Reading a minibinder interface on a DUF7480 domain

The surface this binder covers is a patch of beta strands and adjoining loops on a DUF7480 domain-containing protein from Winslowiella. It mixes small residues, such as glycine, serine and threonine, with aromatic and charged side chains. The binder, a 93-residue miniprotein, meets it with its second and third helices.

Target sequence: MMKSSILLLLVFILAGCESADPRPKIFPANVFTLNDHVCVLVPAAEGEFLLSVEINGTGSEERLRKVFIHNKPIYLSSQRCVPLFGYQFESGRAYGVSVQAVTQENQQNNTAGRIYTVSFSLWKDQSNKLQVAIQ

Starting binder sequence: QRQQERLLRRLIRQLRRRGERDMARHVQNMMEILEQMRQQRGSSSSSRRRQIQQRQFRASMRFLQRQERENPQLRRLIRRVIRALRRLRRQNQ

Here is the predicted structure of the unmutated complex.
Amino acid sequence: MMKSSILLLLVFILAGCESADPRPKIFPANVFTLNDHVCVLVPAAEGEFLLSVEINGTGSEERLRKVFIHNKPIYLSSQRCVPLFGYQFESGRAYGVSVQAVTQENQQNNTAGRIYTVSFSLWKDQSNKLQVAIQ
Amino acid sequence: QRQQERLLRRLIRQLRRRGERDMARHVQNMMEILEQMRQQRGSSSSSRRRQIQQRQFRASMRFLQRQERENPQLRRLIRRVIRALRRLRRQNQ
Repeated sequence: MMKSSILLLLVFILAGCESADPRPKIFPANVFTLNDHVCVLVPAAEGEFLLSVEINGTGSEERLRKVFIHNKPIYLSSQRCVPLFGYQFESGRAYGVSVQAVTQENQQNNTAGRIYTVSFSLWKDQSNKLQVAIQ
Repeated sequence: QRQQERLLRRLIRQLRRRGERDMARHVQNMMEILEQMRQQRGSSSSSRRRQIQQRQFRASMRFLQRQERENPQLRRLIRRVIRALRRLRRQNQ
């Protein structure tokens, strides 16, 4: 009796999770330099706000992972750099940046938002100007 | 394996002598990525870490390929670096 009821509950949990929570779709982000600083742009849809930012660099133990869950959302725009919270990029490294974005509808409906990602390399040219190339 | 690492360390020194500090740093970091991936072989615990490492390796490789096209004075040196990195990557299977 009790063992059969536990098994049925486990089956219902698995079936419910699969139907309600698809993985977020991944989109490319853009990156360029602006006044010798790294700027990441995402093609944000209207109403998308920042859920998390993750930055990883080659050979660096310094990683950024910031998750935003509170009452004051940071809205994303395709016309403004994604806030990177003072992360210090270094020439001679390759980086990956992942930006997770959601809308209020995503949160109300428990649906997945979007992930914007870009991988790039940094170097300084002979004029000591920061250069970037997207993978 | 150890032969390609020795060659790459020699090539890194040549890049540094020519003032190519960022190119040398990229190459050194690429070697470190390959070593980290070799140490993780057979582990199932860090699929996301492996994906990040692969993307970063490719980003630095594209940078080297760009430098090969845009710097004819160093083209032969950069080509040797790229070949050695590709051989080292294959040996880490």

All structures here come from computer models, and every effect on binding is a prediction from assessing those models, not a measurement. Each design makes one mutation in the binder and is compared with the running best, which at first is the starting sequence.

What happens when Gln56, on the binder's third helix, is mutated to Tyr?

Prediction: The design ranks far worse. Glutamine hydrogen-bonds to the backbone of target Asn56 and rests against target Thr58 and Ala94. With tyrosine, the model finds no reliable placement for the binder. A rigid ring may be a poor substitute for a flexible polar chain here.

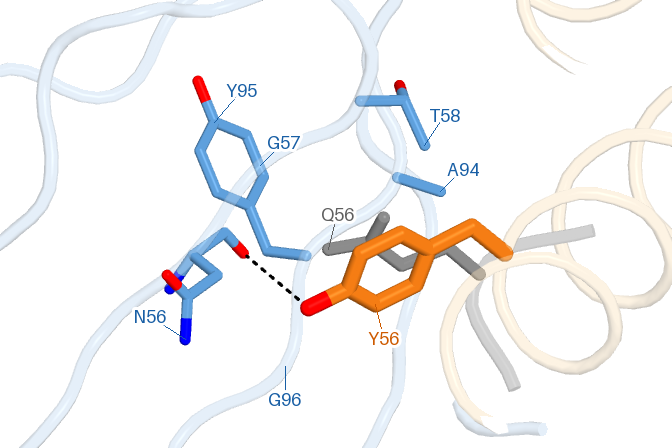
Gln56 to Tyr near target Asn56, Thr58 and Ala94, with the old side chain in gray, the new one in orange and the target's residues in blue. Each close-up shows one of several predicted models, with close polar atoms joined by dashes; a bond that most other predictions lack is treated as absent in the text.

How does the second helix respond to changing His26 to Thr?

Prediction: The calculation strongly disfavors it. Histidine lies against target Gly92, Arg93 and Ser121 and hydrogen-bonds to the backbone of Leu122. The variant has no dependable binding arrangement, perhaps because threonine is too short to span these residues.

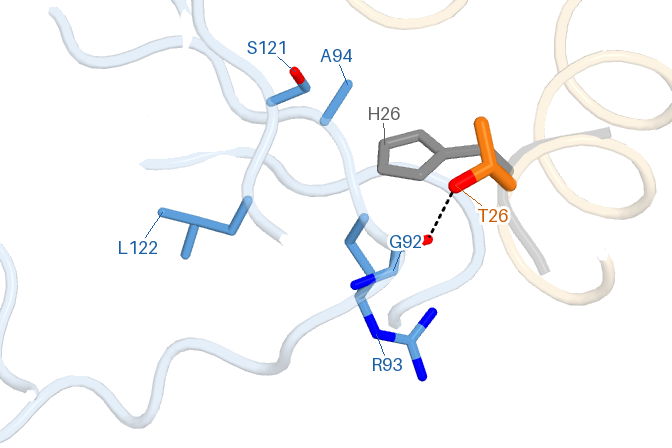
His26 to Thr, with target Gly92, Arg93, Ser121 and Leu122.

What does Phe63 to Tyr, which adds a hydroxyl on the third helix, do?

Prediction: The modelled interface improves, and this becomes the running best. Phenylalanine touches target Ser121 and Trp123, whereas tyrosine keeps only the tryptophan contact. No new hydrogen bond appears, so the contacts do not explain the gain.

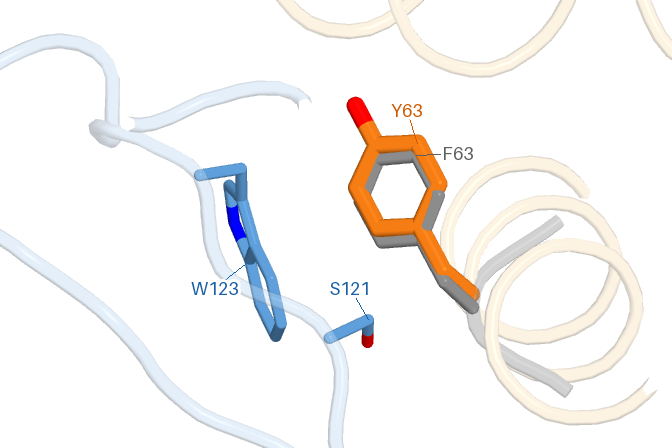
Phe63 to Tyr, with target Ser121 and Trp123.

How does Asn29 to Phe fare on the second helix?

Prediction: It ranks much worse. Asparagine sits against target Thr58 and hydrogen-bonds both to it and to the backbone of Gly92. Phenylalanine is larger and can make neither bond, which may be why the binder's position becomes uncertain.

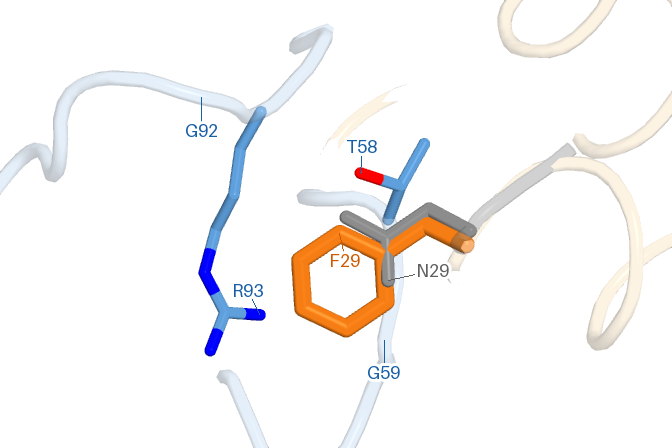
Asn29 to Phe, with target Thr58 and Gly92.

One helical turn earlier, what follows from Arg25 to His?

Prediction: The modelled interface deteriorates. Arginine forms a salt bridge with target Glu90, hydrogen-bonds to the backbone of Ser91 and touches Gly92. Shorter and mostly neutral, histidine retains only the Gly92 contact. The lost polar links apparently outweigh any relief from removing a positive charge near target Arg93.

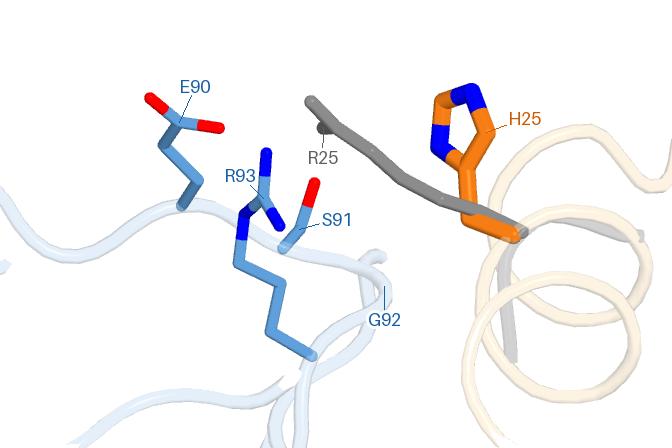
Arg25 to His, with target Glu90, Ser91, Gly92 and Arg93.

What is the effect of trimming Arg66 to Ala on the third helix?

Prediction: This design is disfavored. Arginine lies against target Trp123, while alanine makes no lasting contact with the target. A long, positively charged side chain suits a tryptophan ring, and a methyl group probably cannot reach it.

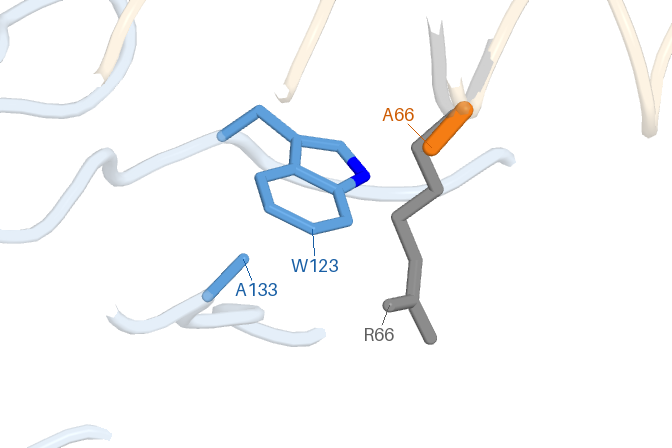
Arg66 to Ala, with target Trp123 and Ala133.

What about Asp22 to Phe, on the second helix?

Prediction: The ranking falls sharply. Aspartate nestles against target Ser91, Gly92 and Trp123, with hydrogen bonds to Ser91 and the backbone of Lys124. The variant cannot be placed with confidence, suggesting that this spot needs a small hydrogen-bond acceptor.

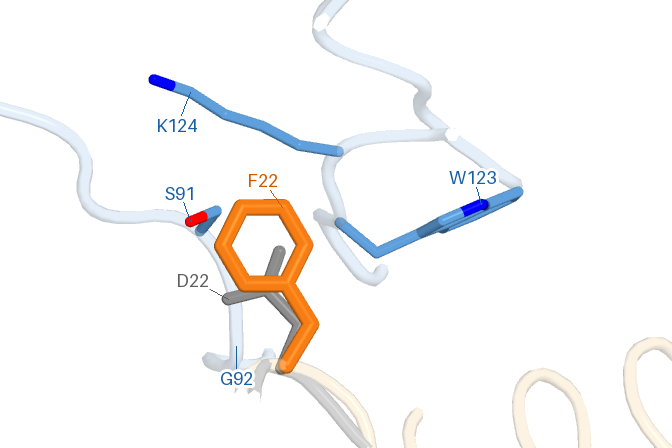
Asp22 to Phe, laid onto the earlier design's pose, with target Ser91, Gly92, Trp123 and Lys124.

How does the binder's Gln56 to Arg compare?

Prediction: The ranking is essentially unchanged, so the mutation is not kept. Arginine trades the bond to target Asn56 for bonds to Thr58 and the backbones of Gly57 and Ala94, and it reaches Tyr95. Binder Asp22 and His26 gain bonds to the target backbone, while binder Ile33 loses contact with target Thr58. A flexible polar chain seems acceptable here, but the added contacts bring no clear advantage.

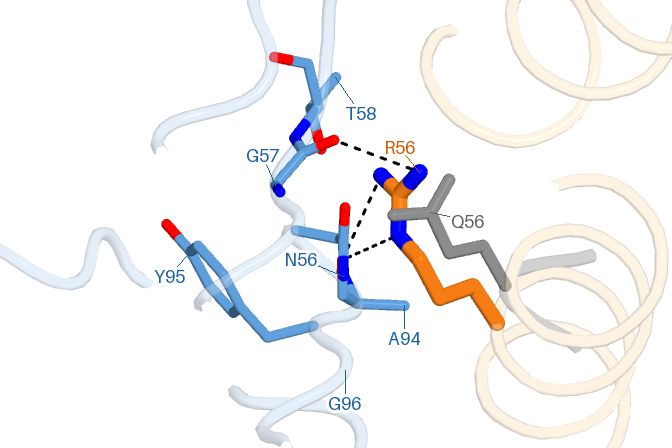
Gln56 to Arg, with target Asn56, Gly57, Thr58, Ala94 and Tyr95.

Next door on the third helix, what comes of Arg55 to Gly?

Prediction: The calculation favors it, and it joins Tyr63 in the running best. Both residues only graze target Ser119 and Gln135, and the contact changes lie elsewhere. Binder Gln56 now meets target Ala94, and binder Ala59 touches target Ser119 and hydrogen-bonds through its backbone to Ser121. Glycine usually destabilizes helices, but shedding a long side chain may let this one settle closer.

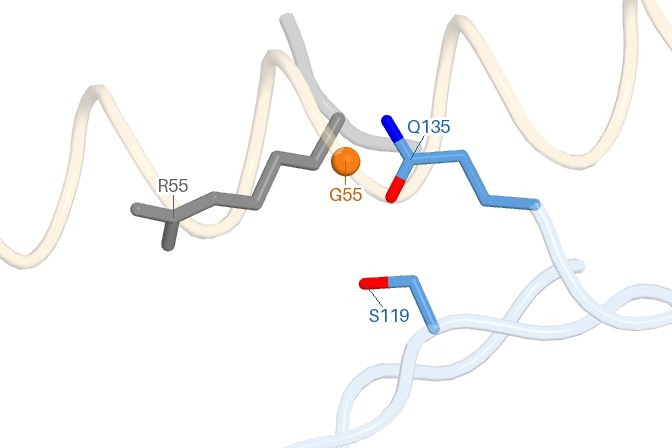
Arg55 to Gly, with target Ser119 and Gln135.

What happens with Ser60 to His, further along that helix?

Prediction: The result is far worse. Serine makes only glancing contact with target Ala94 and Ser121, yet with histidine the model cannot settle on a complex. A side chain that touches little may still have little room to grow.

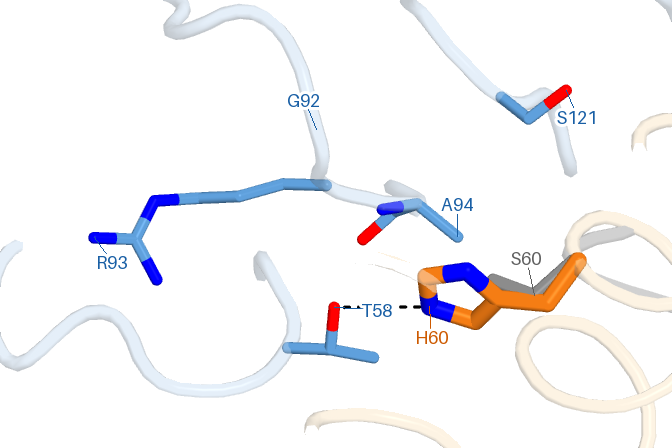
Ser60 to His, with target Thr58, Ala94 and Ser121.

Does the binder's Arg58 to Gln, also on the third helix, change the outcome?

Prediction: It ranks about level and is not carried forward. Either side chain rests against target Gln135, although binder Ala59 loses its contact with target Ser119. The positive charge appears dispensable.

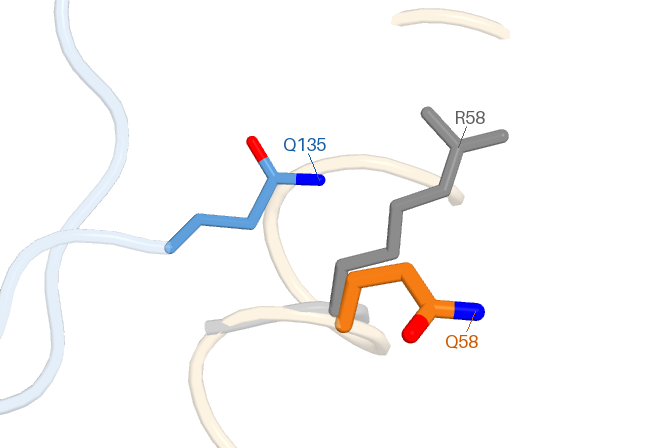
Arg58 to Gln, with target Gln135.

Where does Gln56 to Phe leave the design?

Prediction: It ranks worse. The ring keeps glutamine's contacts with target Thr58 and Ala94 and also lies against Asn56, Gly57 and Tyr95, but the backbone hydrogen bond is gone. Binder Ile33, Ile52 and Ala59 lose contact with target Thr58, Asn56 and Ser119, respectively. Broader local packing does not seem to repay these losses.

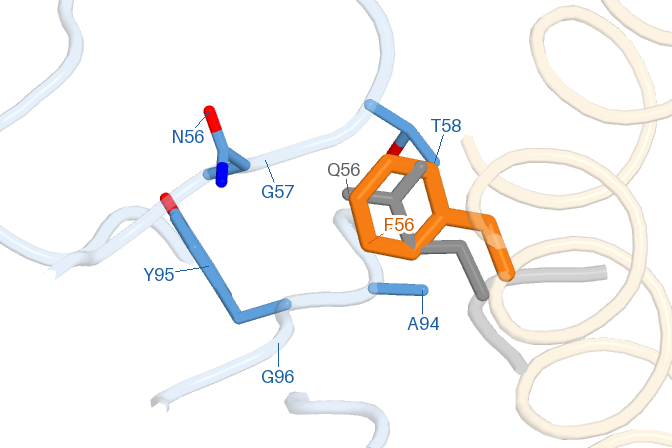
Gln56 to Phe, with target Asn56, Gly57, Thr58, Ala94 and Tyr95.

What does the calculation make of Asp22 to Pro?

Prediction: It is heavily disfavored, and no trustworthy complex emerges. Proline is compact, but like phenylalanine it cannot reproduce aspartate's bonds to target Ser91 and Lys124. That shared loss suggests hydrogen bonding matters here, though proline may also distort the helix.

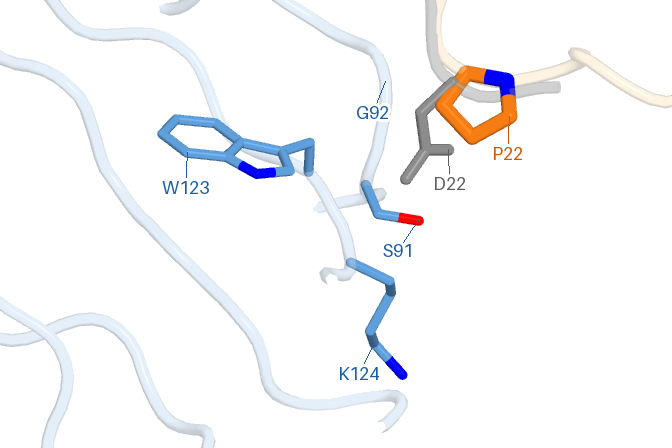
Asp22 to Pro, with target Ser91, Gly92, Trp123 and Lys124.

On the second helix, how does Ile33 to Leu turn out?

Prediction: The design ranks better and becomes the running best, retaining Gly55 and Tyr63. Isoleucine presses against target Thr58, whereas leucine only brushes it. The bond from binder Asn29 to target Thr58 also disappears, as do the contact of binder Ile52 with target Asn56 and the bond from binder Ala59 to target Ser121. These losses cannot explain the gain, though leucine's greater preference for helices might contribute.

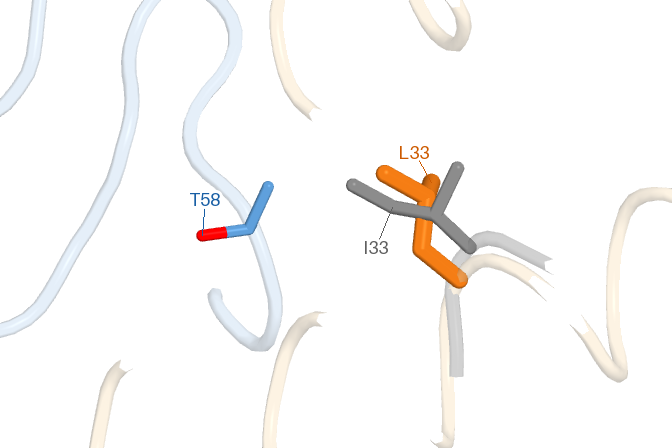
Ile33 to Leu, with target Thr58.

With Leu33 in place, what does Gln56 to Phe do?

Prediction: The modelled interface deteriorates greatly. Glutamine already touches target Thr58, Ala94 and Tyr95 here, so phenylalanine covers much the same ground while giving up the bond to target Asn56. Binder Ala59 and Tyr63 regain contact with target Ser121, but binder Arg58 leaves target Gln135. The pattern at this position suggests a need for a flexible hydrogen-bonding chain.

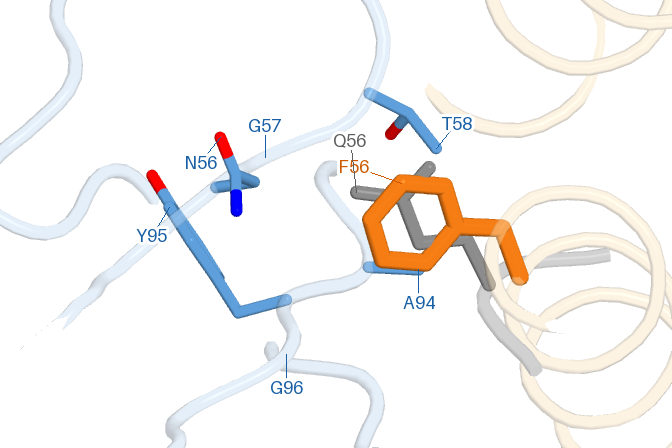
Gln56 to Phe in the Leu33 design, with target Asn56, Thr58, Ala94 and Tyr95.

How does Gln67 to Met, further down the third helix, rank?

Prediction: It makes no real difference and is not kept. Glutamine scarcely reaches target Trp123, while methionine packs against it. Methionine is a natural partner for an aromatic ring, but the extra contact yields no clear computed benefit.

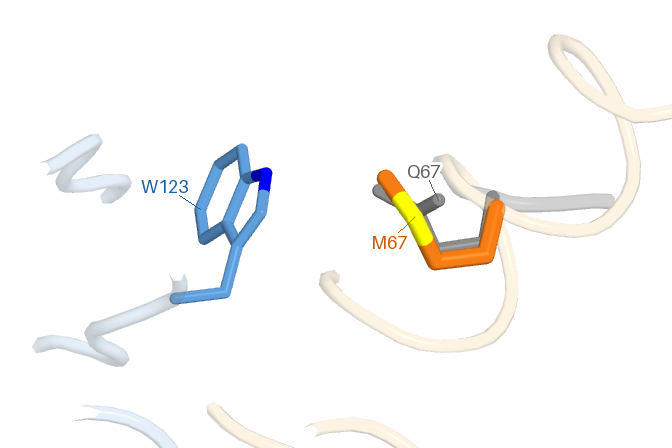
Gln67 to Met, with target Trp123.

And what does Ser60 to His do alongside Leu33?

Prediction: The calculation disfavors it. Serine just skims target Ala94, whereas histidine now hydrogen-bonds to target Thr58 and lies against Thr58, Arg93 and Ala94. Binder Leu33 gains packing with target Thr58 and binder Ala59 regains its bond to target Ser121, while binder Asp22 loses contact with target Gly92. The contacts alone do not explain the decline, but both histidine designs are consistent with limited room between the proteins.

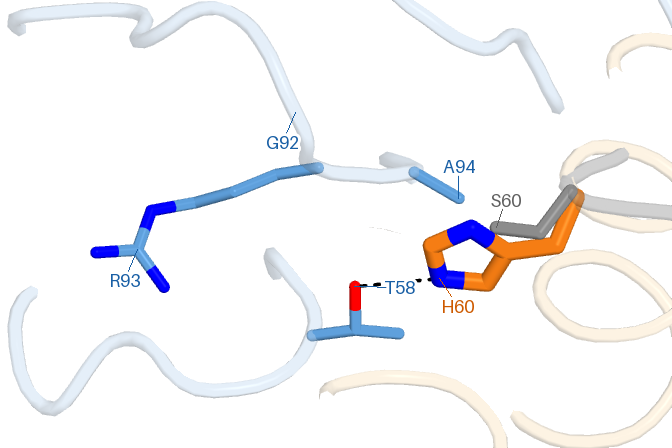
Ser60 to His in the Leu33 design, with target Thr58, Gly92, Arg93 and Ala94.

The best design overall carries Phe63 to Tyr, Arg55 to Gly and Ile33 to Leu. It ranks far better than the starting binder, and its interface is predicted with confidence.

Final binder sequence: QRQQERLLRRLIRQLRRRGERDMARHVQNMMELLEQMRQQRGSSSSSRRRQIQQGQFRASMRYLQRQERENPQLRRLIRRVIRALRRLRRQNQ

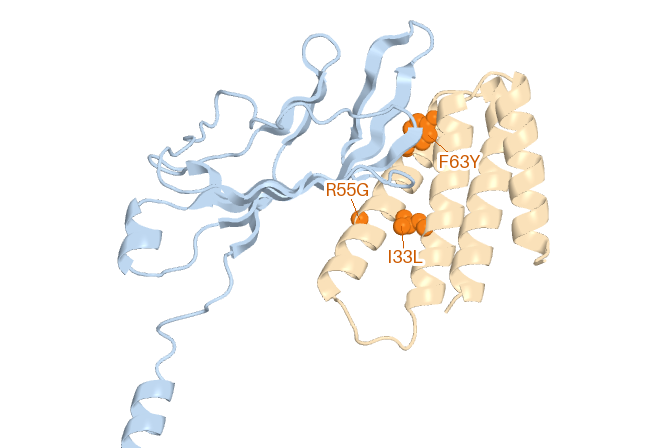
The whole final complex, with the target in pale blue, the binder in pale orange and the side chains that differ from the start as orange spheres.

For this target, the predictions favor a polar second helix that engages the stretch from Glu90 to Arg93 and the neighboring strand. In the binder, that means a small acceptor such as Asp22, the long positive Arg25 for target Glu90, and His26 and Asn29 to bond with exposed target backbone. Leucine is preferred to isoleucine at binder position 33.

On the third helix, the predictions favor a flexible polar chain, glutamine or arginine, at position 56, with Tyr63 and the long Arg66 against target Trp123. Small residues suit binder positions 55 and 60, while 58 and 67 tolerate the substitutions tried. The salt bridge from binder Arg48 to target Glu54 and the contacts of binder Ala59 and Arg62 are present in the final model, but these positions are untested.

The calculations argue against aromatic rings in place of binder Asp22, Asn29, Gln56 or Ser60, against proline at 22, and against shortening Arg25, His26 or Arg66. They favor preserving the hydrogen bonds to the target's backbone over simply adding contacts.